Nanobody variants against a molybdopterin synthase subunit

The target is the molybdopterin synthase sulfur carrier subunit from Kyrpidia.

Target sequence: MRVNVLWFAELADRMNERETVIELPEGVAVRDLRGRVGDQFGQIADLLDRCMVAINGEYAGPERVLKSGDQVAFIPPVSGG

Starting nanobody (the binder), numbered sequentially: QVQLQESGGGLVQAGGSLRLSCAASGNISSIKYMGWYRQAPGKEREFVAGILLGGTDYADSVKGRFTISRDNAKNTVYLQMNSLKPEDTAVYYCAAGAKFNEPDYWGQGTQVTVSS

This is the structural model for those sequences.
């Protein structure tokens, strides 16, 4: 299955692009995606643990299973309210 | 349906600041993304800034000068425009939709004119 991953802020700068289509096995959850992204894109691996994940505009926990066509956003933490 | 109403445009001197607002009404539960676009005379409409949850992105030409923010309680997005240049002169459109940078709804636009 394919998901569209959005990169924001420093993630976009390090990736030198705003989004990437990533192919995944069926049944992959958010935590597995995070691990795979860190392995595939070493330049952002150290930032990923601090990012929240949103799927189609809603925050998602690590157990949430991805579906083909999902728009997945890694959102760096917002410093200070 | 969703209605978007921009406000805050006007005439300003170069180096000045403006703050645009866009209020969403109607069936807003379908709105996840809000963004700002602009169209100068004789040019195509271009992306300026977008916000999805806390994630923000900006066109390279406005980074460091413009800031997008959102008040979810008011269903309103803002564009703070600082250090304005004559080349920022355009009609600014608010847009909204379900996915980032794929708007389904557009406002009517507000004119921003930056004089030298």
């Amino acid at each position: 299955m394919r998901v569209n991953v959005l990169w924001f802020a420093e993630l976009a700068d390090r990736m030198n692009e705003r989004e990437t289509v990533i192919e995944l096995p069926e049944g992959v959850a958010v935590r597995d995606l995070r691990g795979r992204v860190g392995d595939q894109f070493g330049q952002i691996a150290d930032l990923l643990d601090r990012c929240m994940v949103a799927i189609n505009g809603e925050y998602a926990g690590p157990e949430r299973v991805l579906k083909s066509g999902d728009q997945v956003a890694f959102i760096p933490p917002v410093s200070g309210g | 349906q969703v209605q978007l109403q921009e406000s805050g445009g006007g005439l300003v001197q170069a180096g000045g600041s403006l703050r645009l607002s866009c209020a969403a009404s109607g069936n807003i539960s379908s709105i996840k993304y809000m963004g700002w676009y602009r169209q100068a005379p004789g040019k195509e409409r271009e992306f300026v800034a977008g916000i999805l949850l806390g994630g923000t992105d900006y066109a390279d030409s406005v980074k460091g000068r413009f800031t997008i923010s959102r008040d979810n309680a008011k269903n309103t997005v803002y564009l703070q425009m600082n250090s304005l240049k004559p080349e920022d002169t355009a009609v600014y459109y608010c847009a909204a939709g379900a996915k980032f940078n794929e708007p389904d709804y557009w406002g009517q636009g507000t004119q921003v004119t930056v004089s030298s």

All structures and binding effects described here are predicted by computation, not measured in a laboratory.

1. The binder mutation is glycine 55 to alanine, in CDR2, where glycine only grazes target Phe8 and Ile75. Predicted affinity is much higher than for the starting design, and this variant becomes the reference. Ala55 packs against both residues, its methyl group probably filling a small hydrophobic gap.

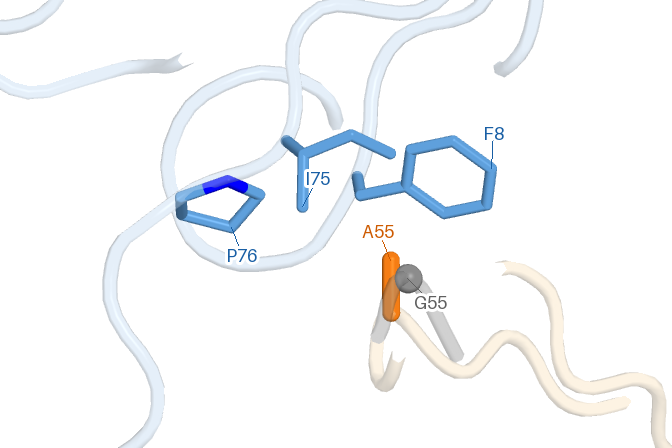
Glycine 55 to alanine near Phe8, Ile75 and Pro76, with the old side chain gray, the new one orange and target residues blue. These views use one predicted model apiece and draw its polar contacts as dashes; the text follows the consensus of the predictions, so the two can differ.

2. Binder leucine 53, a CDR2 residue resting on target Tyr59, is changed to phenylalanine. The variant ranks far worse. Phe53 touches target Ala54, Gly57, Tyr59 and Ile75, but binder Lys32 loses its packing and salt bridge with target Glu58. The bulky ring may shift the neighboring loops, so broader contact need not mean a better fit.

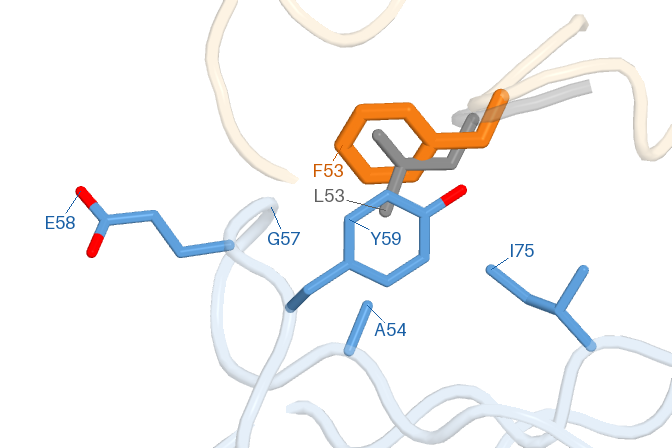
Leucine 53 to phenylalanine, with target Ala54, Gly57, Glu58, Tyr59 and Ile75.

3. This variant combines alanine 55 to methionine, aspartate 57 to serine and phenylalanine 100 to arginine. Binder Ala55 lies against target Phe8 and Ile75, while Asp57 touches Phe8 and forms a salt bridge with Arg18. Phe100, in CDR3, covers target Leu6 and Phe8 and makes a backbone hydrogen bond to Gln71. The predicted effect is strongly negative, and no reliable binding arrangement emerges. Crowding, a lost charge pair and a charge on a nonpolar surface could each contribute.

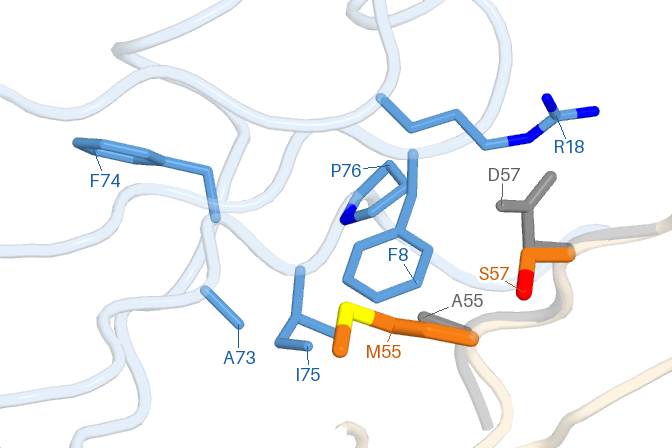
Alanine 55 to methionine and aspartate 57 to serine, overlaid on the reference pose near target Phe8, Arg18 and Ile75.

4. The mutations are alanine 59 to tryptophan, lysine 99 to asparagine and phenylalanine 100 to methionine. Binder Ala59 brushes target Arg18, Lys99 lies along Asn56 and Gln71, and Phe100 covers Leu6 and Phe8. The variant is predicted to bind far worse, and its placement is uncertain. Shortening residue 99 or removing the aromatic ring could weaken the CDR3 contacts, but the effects cannot be separated.

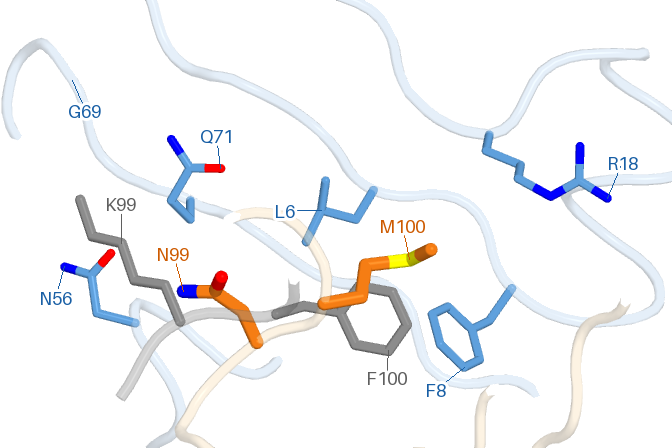
Phenylalanine 100 to methionine and lysine 99 to asparagine, with target Leu6, Phe8, Asn56 and Gln71.

5. Leucine 53 to phenylalanine is joined by alanine 55 to isoleucine and alanine 98 to tyrosine. The original binder residues respectively pack on target Tyr59, pack on Phe8 and Ile75, and skim Asn56 and Gly57. Predicted affinity is much lower, with no dependable model of the complex. Phe53 is already unfavorable alone, so this says little about the other enlargements.

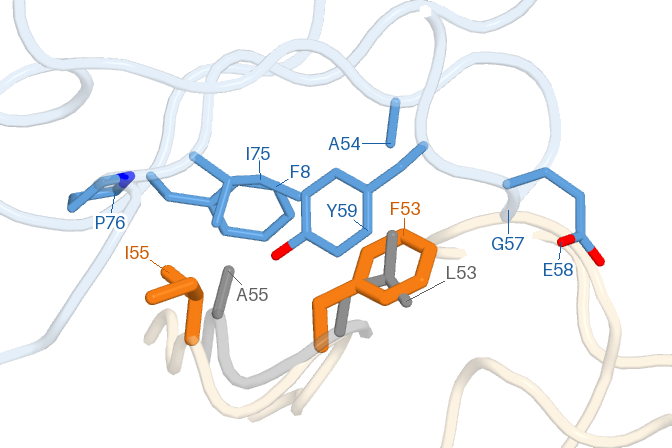
Leucine 53 to phenylalanine and alanine 55 to isoleucine, with target Phe8, Gly57, Tyr59 and Ile75.

6. The mutation leucine 53 to serine replaces the binder side chain that meets target Tyr59. This variant ranks far below the reference and finds no well-defined position. Serine is probably too short to preserve the packing against the tyrosine.

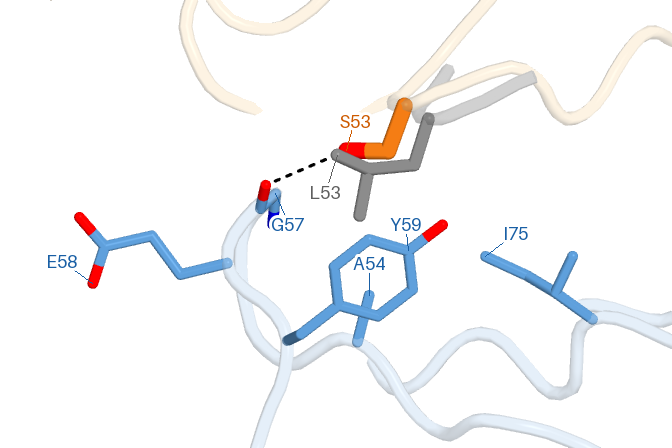
Leucine 53 to serine, with target Gly57, Tyr59 and Ile75.

7. Binder alanine 55, nestled against target Phe8 and Ile75, is changed to tryptophan. The predicted effect is large and negative, and the docking becomes unreliable. A space that suits a methyl group likely cannot hold an indole ring.

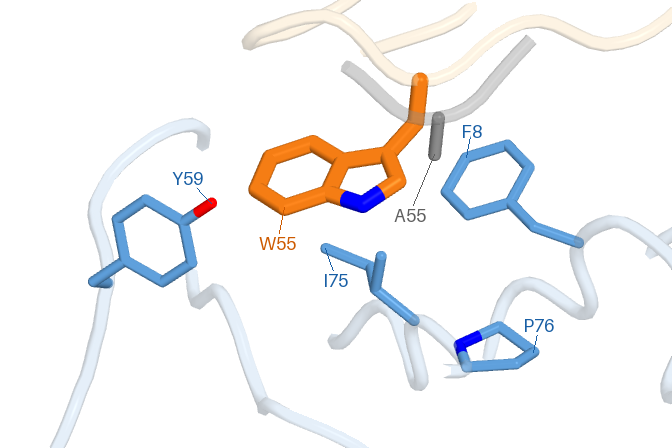
Alanine 55 to tryptophan, with target Phe8, Tyr59, Ile75 and Pro76.

8. The variant carries threonine 56 to phenylalanine, alanine 59 to tryptophan and alanine 98 to glutamine. The original binder residues make only glancing contact: Thr56 with target Phe8, Ala59 with Arg18, and Ala98 with Asn56 and Gly57. It is predicted to bind much worse, without a trustworthy pose. These slight contacts do not explain the loss.

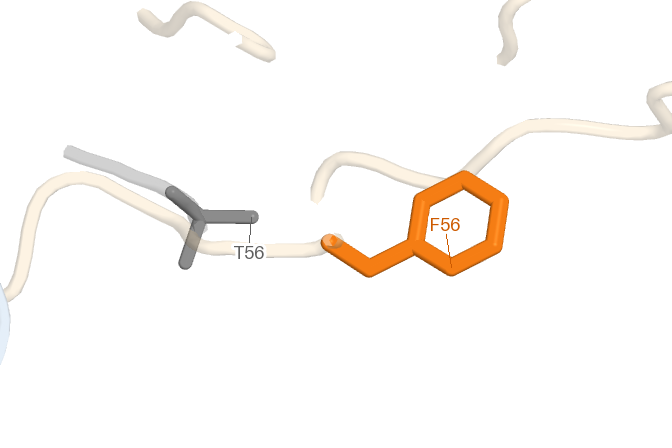
Threonine 56 to phenylalanine, overlaid on the reference pose, with no target residue near enough to draw.

9. Lysine 99 to isoleucine alters the binder side chain running along target Asn56 and Gln71. The variant ranks far worse, and its orientation is unresolved. A shorter, branched hydrocarbon probably suits these polar amides less well than a flexible chain with a charged tip.

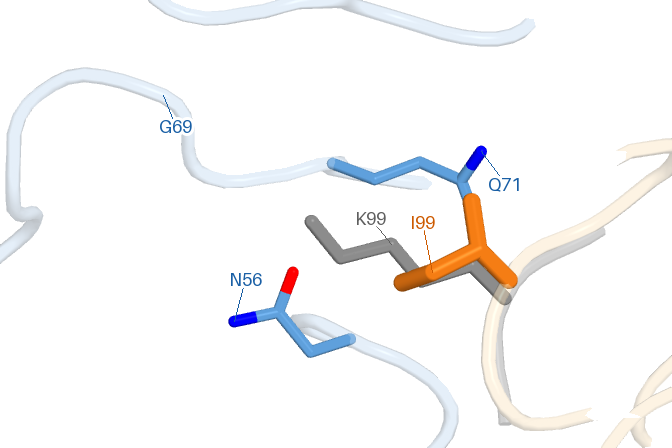
Lysine 99 to isoleucine, with target Asn56, Gly69 and Gln71.

10. Binder leucine 53, in contact with target Tyr59, is changed to histidine. Predicted affinity is higher, and the variant becomes the reference, carrying Ala55 and His53. The imidazole packs against target Tyr59 and Ile75 and hydrogen-bonds to the backbone of Gly57. It seems to supply the bulk that serine lacks, along with a polar group that leucine and phenylalanine cannot offer.

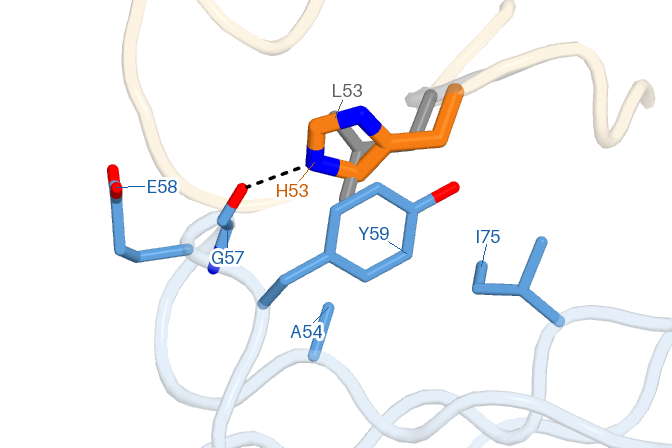
Leucine 53 to histidine, with target Gly57, Tyr59 and Ile75.

11. The mutation is lysine 99 to leucine, at the binder's contact with target Asn56 and Gln71. The predicted effect is sharply negative, leaving no credible pose. Leucine fares like isoleucine, which suggests that the problem is lost reach, polarity or charge more than where the side chain branches.

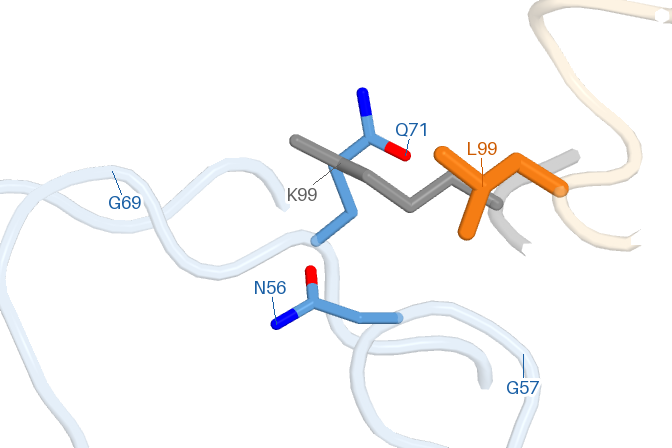
Lysine 99 to leucine, with target Asn56, Gly57, Gly69 and Gln71.

12. In CDR1, binder lysine 32 is changed to serine. The lysine packs against target Gly57 and Glu58 and forms a salt bridge with the latter. Predicted affinity is essentially unchanged, and the reference keeps Lys32. Ser32 still touches Gly57 and hydrogen-bonds to its backbone. Either this bond offsets the lost salt bridge, or the bridge contributes little.

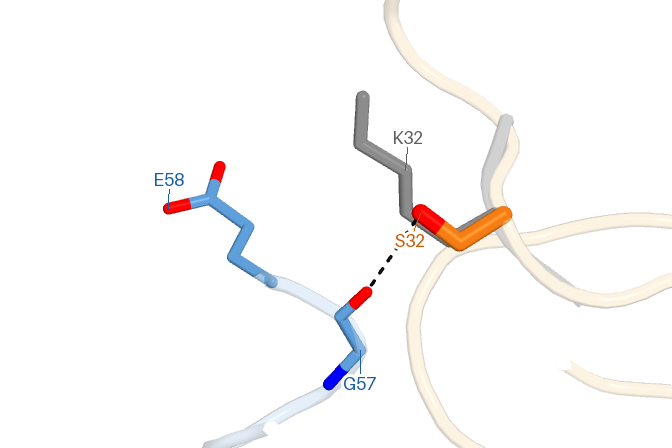
Lysine 32 to serine, with target Gly57 and Glu58.

13. This variant combines lysine 32 to tyrosine, histidine 53 to phenylalanine and lysine 99 to tyrosine. In the reference, binder Lys32 pairs with target Glu58, His53 bonds to Gly57 while touching Tyr59 and Ile75, and Lys99 meets Asn56 and Gln71. It ranks much worse and cannot be placed with confidence. Phe53 cannot make the histidine's hydrogen bond, though the tyrosines may share responsibility.

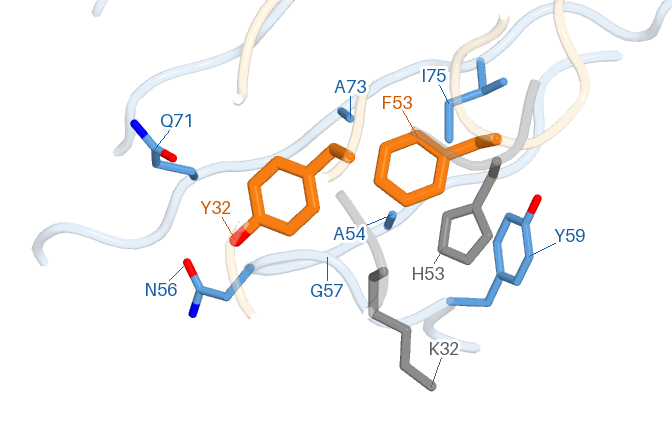
Histidine 53 to phenylalanine and lysine 32 to tyrosine, with target Asn56, Gly57, Tyr59 and Ile75.

14. Phenylalanine 100 to aspartate replaces the binder ring on target Leu6 and Phe8, at a residue whose backbone bonds to Gln71. The variant is predicted to bind far worse, with no settled arrangement. A small carboxylate is costly to strip of water and probably cannot cover this hydrophobic patch.

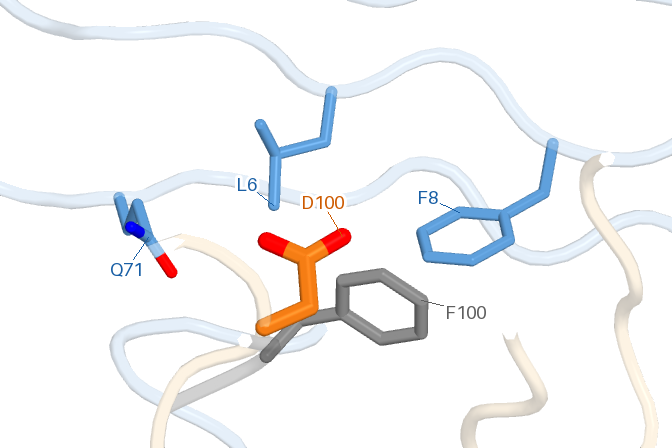
Phenylalanine 100 to aspartate, with target Leu6, Phe8 and Gln71.

15. The mutations are alanine 59 to histidine, alanine 98 to lysine and lysine 99 to arginine. Binder Ala59 has no persistent target contact in this reference, Ala98 skims target Asn56 and Gly57, and Lys99 lies along Asn56 and Gln71. The predicted effect is positive, and the reference takes on all three. Arg99 retains the packing and adds hydrogen bonds to target Asn56 and the backbone of Gly69, while His59 and Lys98 gain no contacts. The guanidinium group is a plausible source of the gain, but no variant isolates it.

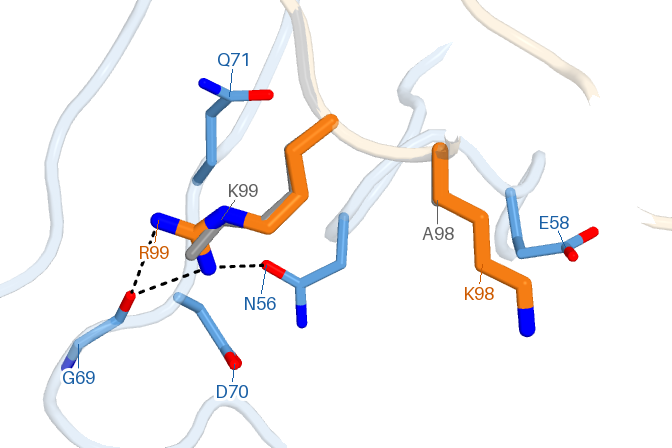
Lysine 99 to arginine and alanine 98 to lysine, with target Asn56, Glu58, Gly69, Asp70 and Gln71.

16. The variant carries histidine 53 to methionine, arginine 99 to serine and glutamate 102 to serine. Binder His53 bonds to target Gly57, Arg99 bonds to Asn56 and Gly69, and Glu102 grazes Gln71. Predicted affinity is far lower, and the pose is indeterminate. Losing the hydrogen bonds and fit of His53 and Arg99 is a likely cause, though each mutation's share is unknown.

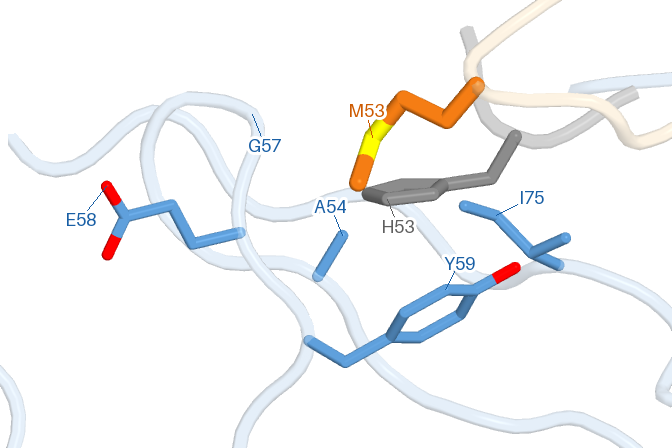
Histidine 53 to methionine, with target Gly57, Tyr59 and Ile75.

The best design is variant 15, carrying His53, Ala55, His59, Lys98 and Arg99. It ranks far better than the starting nanobody, and its interface is predicted with confidence.

Final sequence: QVQLQESGGGLVQAGGSLRLSCAASGNISSIKYMGWYRQAPGKEREFVAGILHGATDYHDSVKGRFTISRDNAKNTVYLQMNSLKPEDTAVYYCAAGKRFNEPDYWGQGTQVTVSS

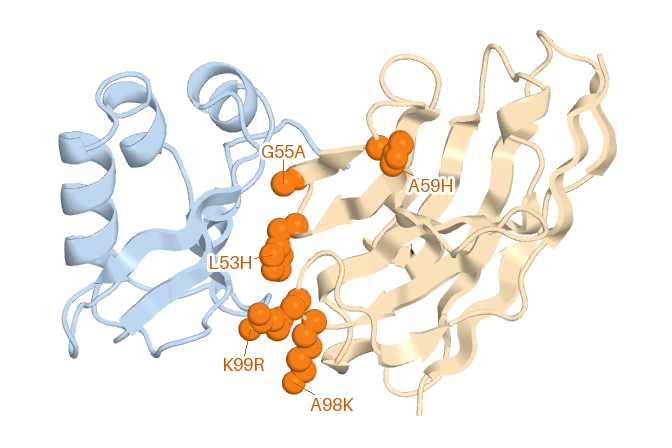
The final complex, with the target pale blue, the binder pale orange and side chains that differ from the start as orange spheres.

The predictions favor closely sized side chains on the target's hydrophobic surface: alanine at binder position 55 against Phe8 and Ile75, and phenylalanine at 100 over Leu6 and Phe8. Beside that surface, they favor polar groups that also pack: histidine at 53 for target Gly57, Tyr59 and Ile75, and a long basic residue at 99, arginine in the best design, for Asn56, Gly69 and Gln71.

Binder Asp57 and Asp60 form salt bridges with target Arg18, the Tyr58 backbone bonds to it, and Leu52 rests on target Gly57, although none of these is tested alone. Position 32 accepts lysine or serine. The predictions argue against tryptophan at 55, phenylalanine or serine at 53, branched hydrophobic residues at 99 and aspartate at 100.